# Side-chain swaps in a nanobody against a BrnT family toxin

Target, a bacterial BrnT family toxin: MFEWDENKASLNLKKHGISFEKTQSCFSDPGIVMGHDLSHSGNEDRYIGIAKSEAGRILTFIFTIRRARNGKETFRIISSRQASSKERKAYPR

Starting nanobody, numbered sequentially: EVQLVESGGGLVQPGGSLRLSCTTSTSDFKDDSLGWYRQAPGKQRELVASIIEGPITKYADSMKGRFTISRDNARNTVFLEMNNLTTEDTAVYYCNAFPDEDDDDYDFYWGQGTQVTVSS

All structures here, and all verdicts on whether binding rises, falls or holds, are computed rather than measured.

## I52L and F108I

The binder's I52 (CDR2) touches target M34, G35 and Y47, while F108 (CDR3) lies against V33, M34, I48, I50 and A90. What happens with I52L and F108I?

Result: Predicted affinity rises, making this variant the incumbent, the best design so far. L52 keeps the same partners. I108 retains target V33, I50 and A90, and the binder's F98 now reaches V33, M34 and I50. The smaller side chain may make room for that ring, though neither swap is tested alone.

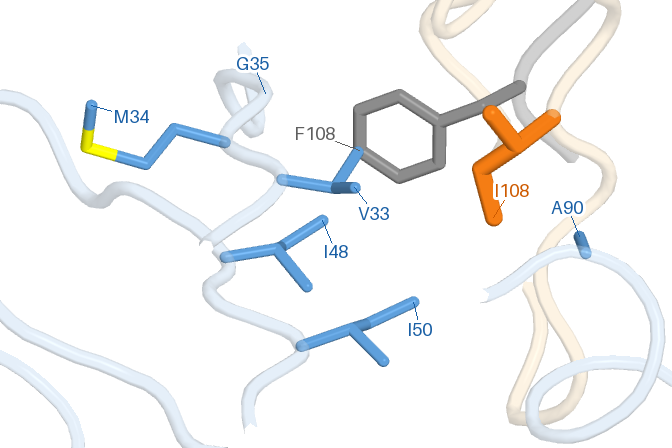
F108I among target V33, M34, I48, I50 and A90, with the old side chain gray, the new orange and the target blue. Throughout, dashed lines are the polar contacts of just the one model drawn; the text follows the consensus of the predictions, so the two can differ.

## F98Q

F98, in CDR3, covers target V33, M34, G35, I48 and I50. How does glutamine fare there?

Result: The variant falls far behind in the prediction, with no reliable placement on the target. A polar amide is probably a poor cover for this hydrophobic patch.

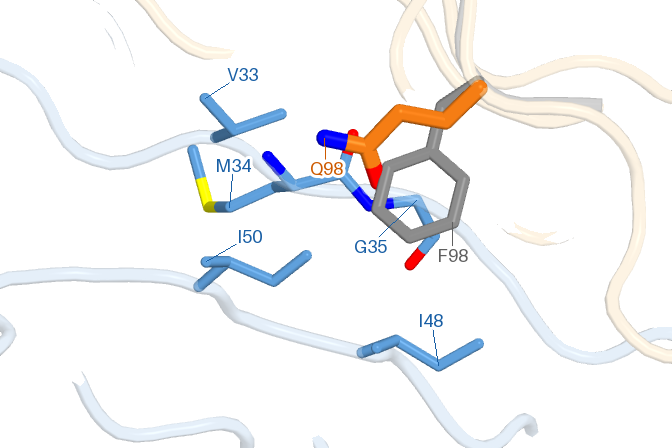
F98Q laid onto the incumbent's pose, with target V33, M34, G35, I48 and I50.

## K58Q, D100F and D104S

K58 (CDR2) touches target M34 and forms a salt bridge with E73. In CDR3, D100 contacts target L38 near acidic D37, and D104's backbone hydrogen-bonds to R81. What follows from K58Q, D100F and D104S?

Result: The modelled interaction gets weaker. Q58 adds target I65 and F75 but only hydrogen-bonds to E73. F100 stays against L38 without the aspartate's backbone bond, and S104 merely grazes R81 and E87. Lost polar pairings may outweigh the added packing.

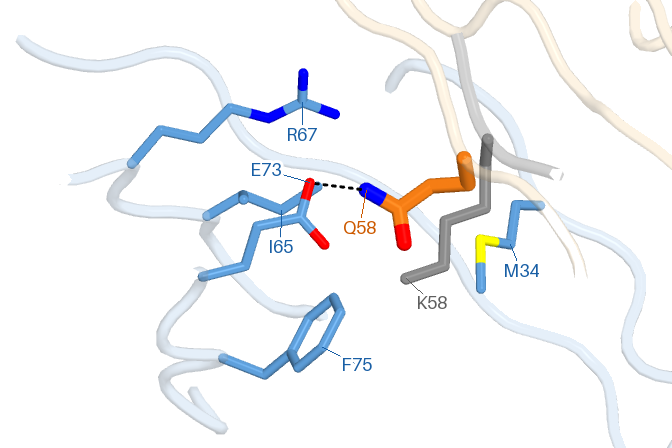
K58Q with target M34, I65, R67, E73 and F75.

## E53T

E53, in CDR2, rests against target H36, D45 and Y47, hydrogen-bonding to the tyrosine. What does threonine do here?

Result: This is a better predicted binder and becomes the incumbent. T53 hydrogen-bonds to target H36 and touches L38. Removing a negative charge beside D45 likely relieves repulsion.

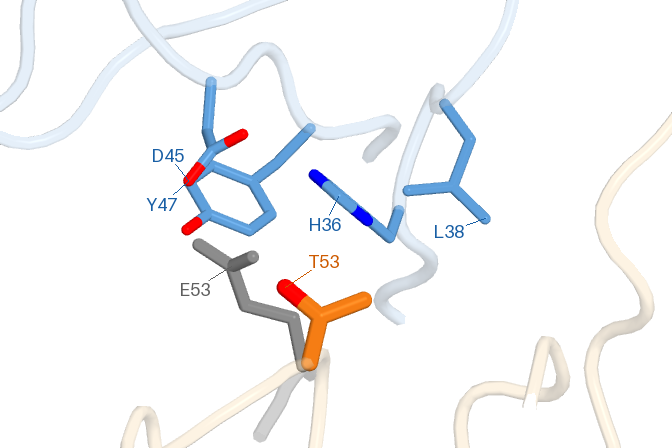
E53T with target H36, L38, D45 and Y47.

## D32N

D32, in CDR1, has no lasting contact with the target. Does asparagine make a difference?

Result: Predicted affinity falls sharply. N32 also makes no lasting contact, yet the binder's Q39 loses its hydrogen bond to target R93, and D105 its salt bridge to K86. Local contacts cannot explain this; D32 may support the loop's shape.

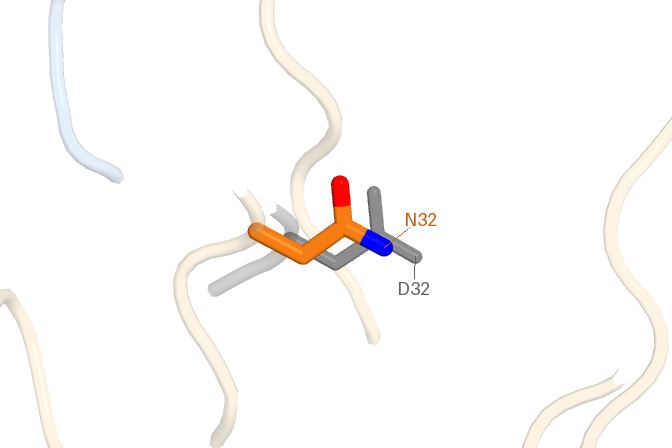
D32N, with no target residue near enough to draw.

## D100E and D107Y

D100 hydrogen-bonds to the backbone of target L38, and D107 (CDR3) forms a salt bridge with K86. How do D100E and D107Y compare?

Result: The variant is expected to be a weaker binder. E100 touches L38 without that bond, Y107 only hydrogen-bonds to K86, and the binder's D105 loses its own salt bridge there. Leaving the lysine without these acidic partners is a plausible cost.

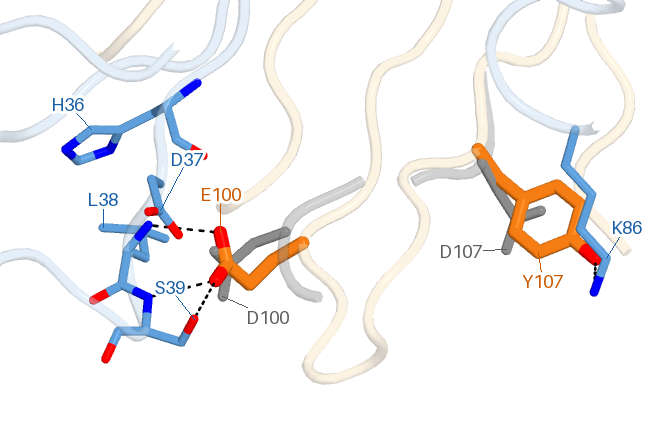
D100E and D107Y with target D37, L38, S39 and K86.

## D31L

D31, in CDR1, leans on target L38. What if it becomes leucine?

Result: The variant is a far poorer predicted binder, and no dependable complex emerges. Pairing two leucines seems reasonable, so the contact offers little explanation. The loop may need a polar residue here.

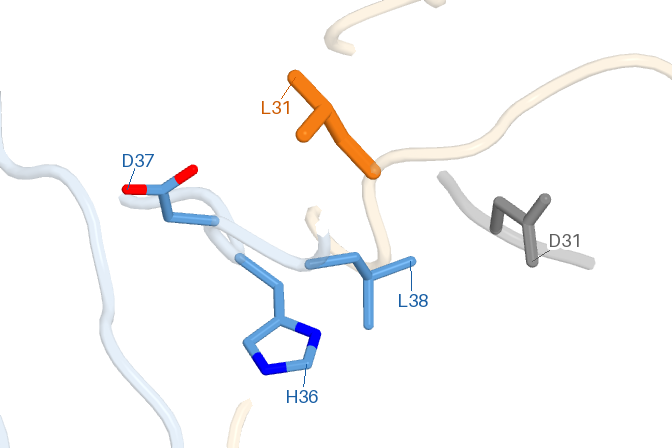
D31L laid onto the incumbent's pose, with target H36, D37 and L38.

## D28L and D105S

D28 (CDR1) has no regular target partner. D105 (CDR3) hydrogen-bonds to target S84 and forms a salt bridge with K86, close to acidic E87. Where do D28L and D105S lead?

Result: Predicted affinity falls. L28 finds no partner either. S105 keeps the S84 bond and touches K86 but cannot pair with its charge, a likely contributor, although D28L may share responsibility.

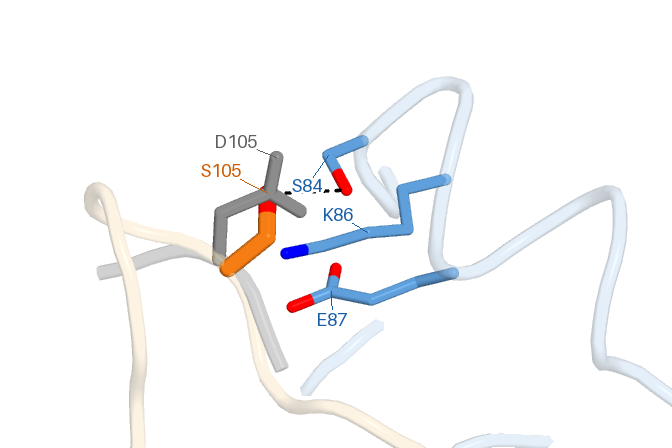
D105S with target S84, K86 and E87.

## D102P

D102, in CDR3, only brushes target S39. What is the effect of proline?

Result: Predicted affinity is about unchanged, and the incumbent stays. P102 grazes target S39 and H40, suggesting that this peripheral position contributes little.

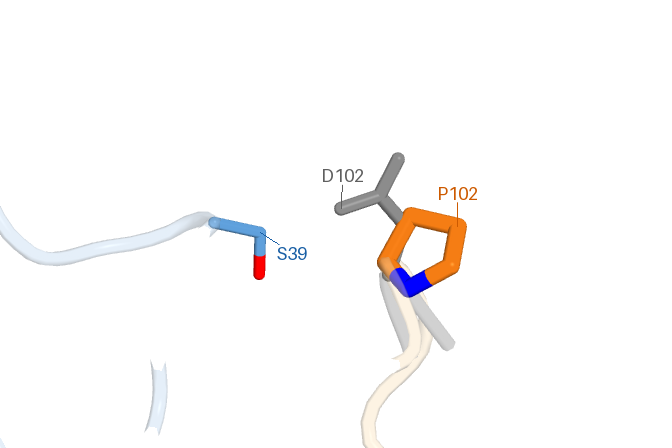
D102P beside target S39.

## E101R, Y106D and D107E

In CDR3, E101 skims target S39, Y106 lies against I48, T60 and E87, and D107 pairs with K86. What comes of E101R, Y106D and D107E?

Result: The modelled interaction gets much weaker. R101 makes only glancing contacts, D106 gives up the tyrosine's packing, and E107 touches K86 without a salt bridge. Losing the ring may matter most, but these effects cannot be separated.

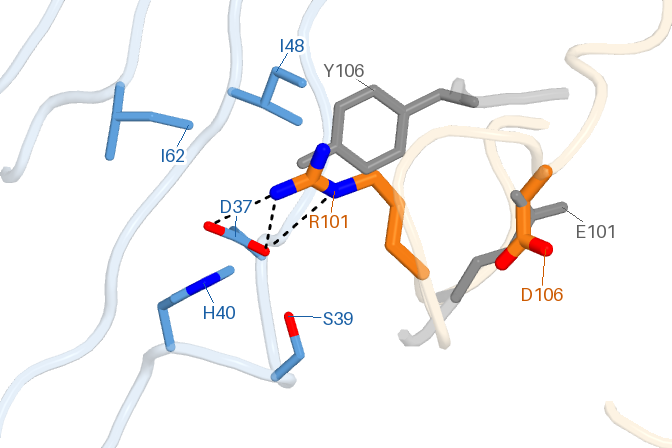
Y106D and E101R, with the old binder laid onto the new pose, near target D37, S39, H40, I48 and I62.

## S50A, F98Q and I108L

S50 (CDR2) grazes target M34, F98 covers the patch around it, and I108 touches V33, I50 and A90. How do S50A, F98Q and I108L fare together?

Result: They come out far behind in the prediction, without a trustworthy binding position. F98Q did the same alone, so it could account for this.

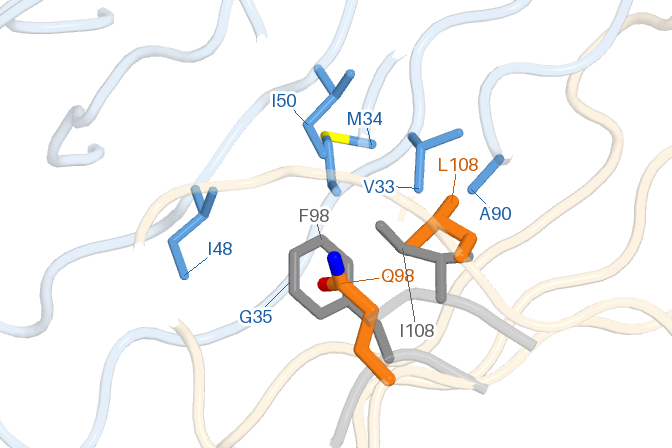
F98Q and I108L laid onto the incumbent's pose, with target V33, M34, I48, I50 and A90.

## I108L

I108 sits against target V33, I50 and A90. What does its isomer leucine do on its own?

Result: This is a poorer predicted binder. L108 has the same partners, while the binder's T53 loses its bond to target H36. The contacts give no clear cause; isoleucine's branching may simply fit better.

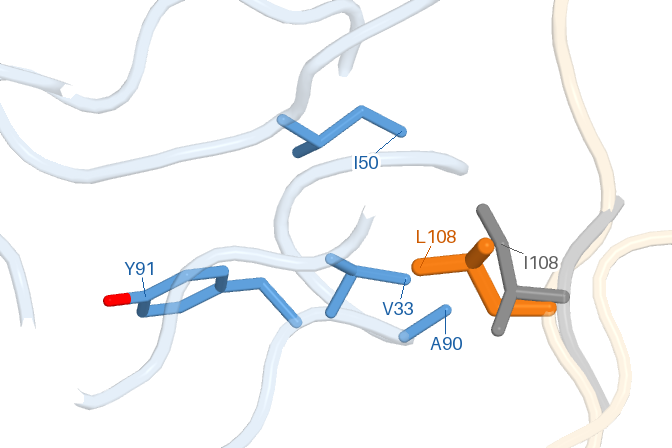
I108L with target V33, I50, A90 and Y91.

## S50T, L52I and D100A

S50 lightly touches target M34, L52 meets M34, G35 and Y47, and D100 contacts L38 near D37. What happens with S50T, L52I and D100A?

Result: The modelled interaction gets stronger, and the variant takes over as incumbent. T50 and I52 keep their predecessors' partners, and A100 still touches L38. The binder's T53 loses its H36 bond but packs against target Y47. Alanine may help by removing charge near D37 without phenylalanine's bulk, though no single swap can be credited.

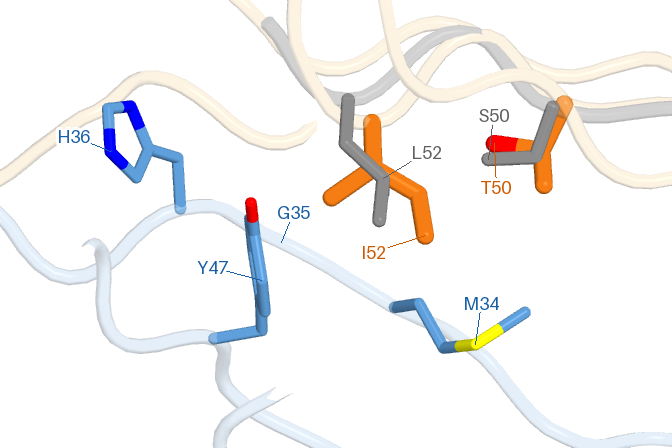
L52I and S50T with target M34, G35, H36 and Y47.

## I52L and D105S

I52 contacts target M34, G35 and Y47, while D105 engages S84 and K86. How does the combination of I52L and D105S compare?

Result: The variant comes out behind in the prediction. L52 loses G35, and S105 keeps just a hydrogen bond to K86. Leucine has served in earlier incumbents, so the missing salt bridge is the likelier cause.

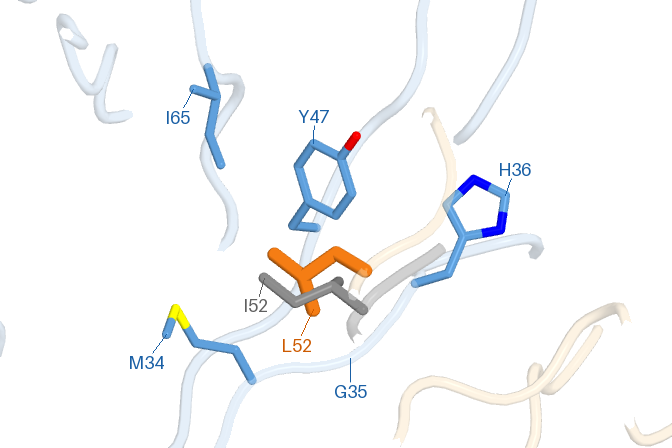
I52L with target M34, G35, H36, Y47 and I65.

## D32N and F98L

D32 has no persistent target contact, whereas F98 spans target V33, M34, G35, I48 and I50. What do D32N and F98L do?

Result: Predicted affinity drops steeply. N32 remains without a partner, and L98 reaches only G35 and I48. Leucine may be too small, but D32N alone already caused a large predicted loss.

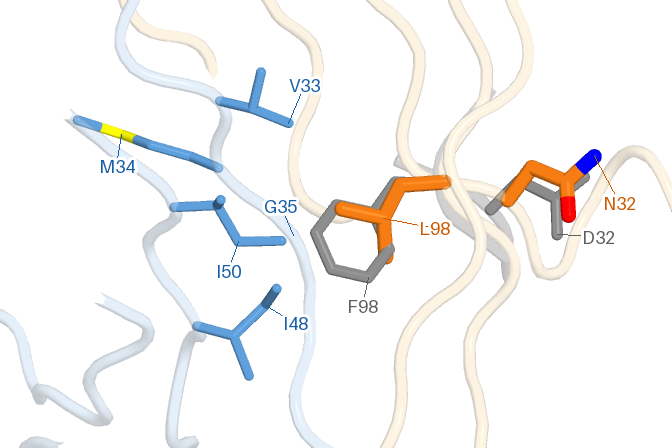
F98L and D32N, with target V33, M34, G35, I48 and I50.

## F98R and D105N

F98 rests on the target's hydrophobic patch, and D105 pairs with target K86. What follows from F98R and D105N?

Result: The variant is expected to be a much weaker binder, and its position on the target is uncertain. Arginine brings charge to a nonpolar surface, while asparagine cannot form the salt bridge; both probably hurt.

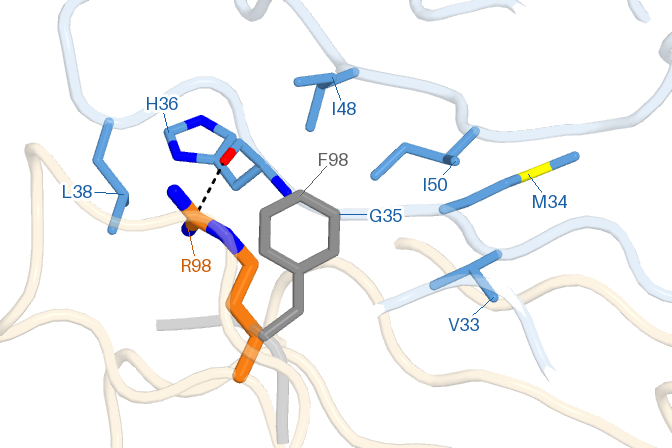
F98R with target V33, M34, G35, I48 and I50.

## What this target wants

The best design carries S50T, E53T, D100A and F108I, with position 52 back to isoleucine. Its modelled interface is confident, and its predicted affinity is far above that of the starting nanobody.

Its sequence: EVQLVESGGGLVQPGGSLRLSCTTSTSDFKDDSLGWYRQAPGKQRELVATIITGPITKYADSMKGRFTISRDNARNTVFLEMNNLTTEDTAVYYCNAFPAEDDDDYDIYWGQGTQVTVSS

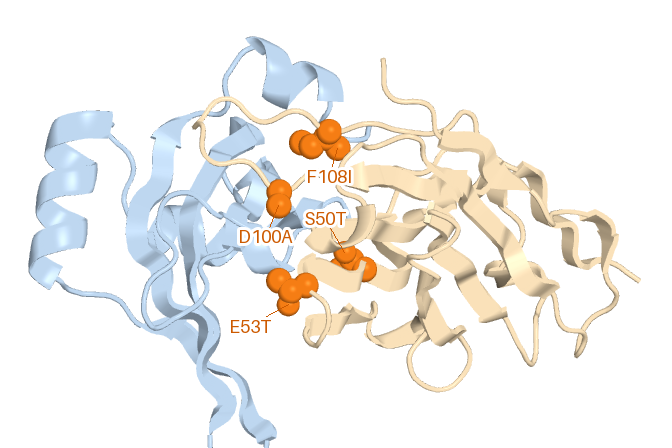
The final complex, target pale blue and binder pale orange, with side chains that differ from the start as orange spheres.

The predictions favor hydrophobic cover for target V33, M34, G35, I48 and I50, centered on the binder's aromatic F98. Beside it, isoleucine suits position 108 better than leucine, an aliphatic residue at 52 meets target M34 and Y47, and Y106 covers I48 and T60. The binder's framework residues Y37, Q39, L47 and W110, never varied, add hydrogen bonds to the target backbone.

Charge is favored where it has a partner: the binder's D105 and D107 at target K86, and K58 at E73, although these were only changed alongside other swaps. Near target D45, neutral threonine is preferred to glutamate at 53, and a small neutral residue at 100 may similarly suit D37. Position 102 tolerates proline.

The predictions argue against polar or charged residues at 98, removing the Y106 ring or the acids around target K86, and replacing the binder's D31 or D32, which appear to matter despite little direct contact.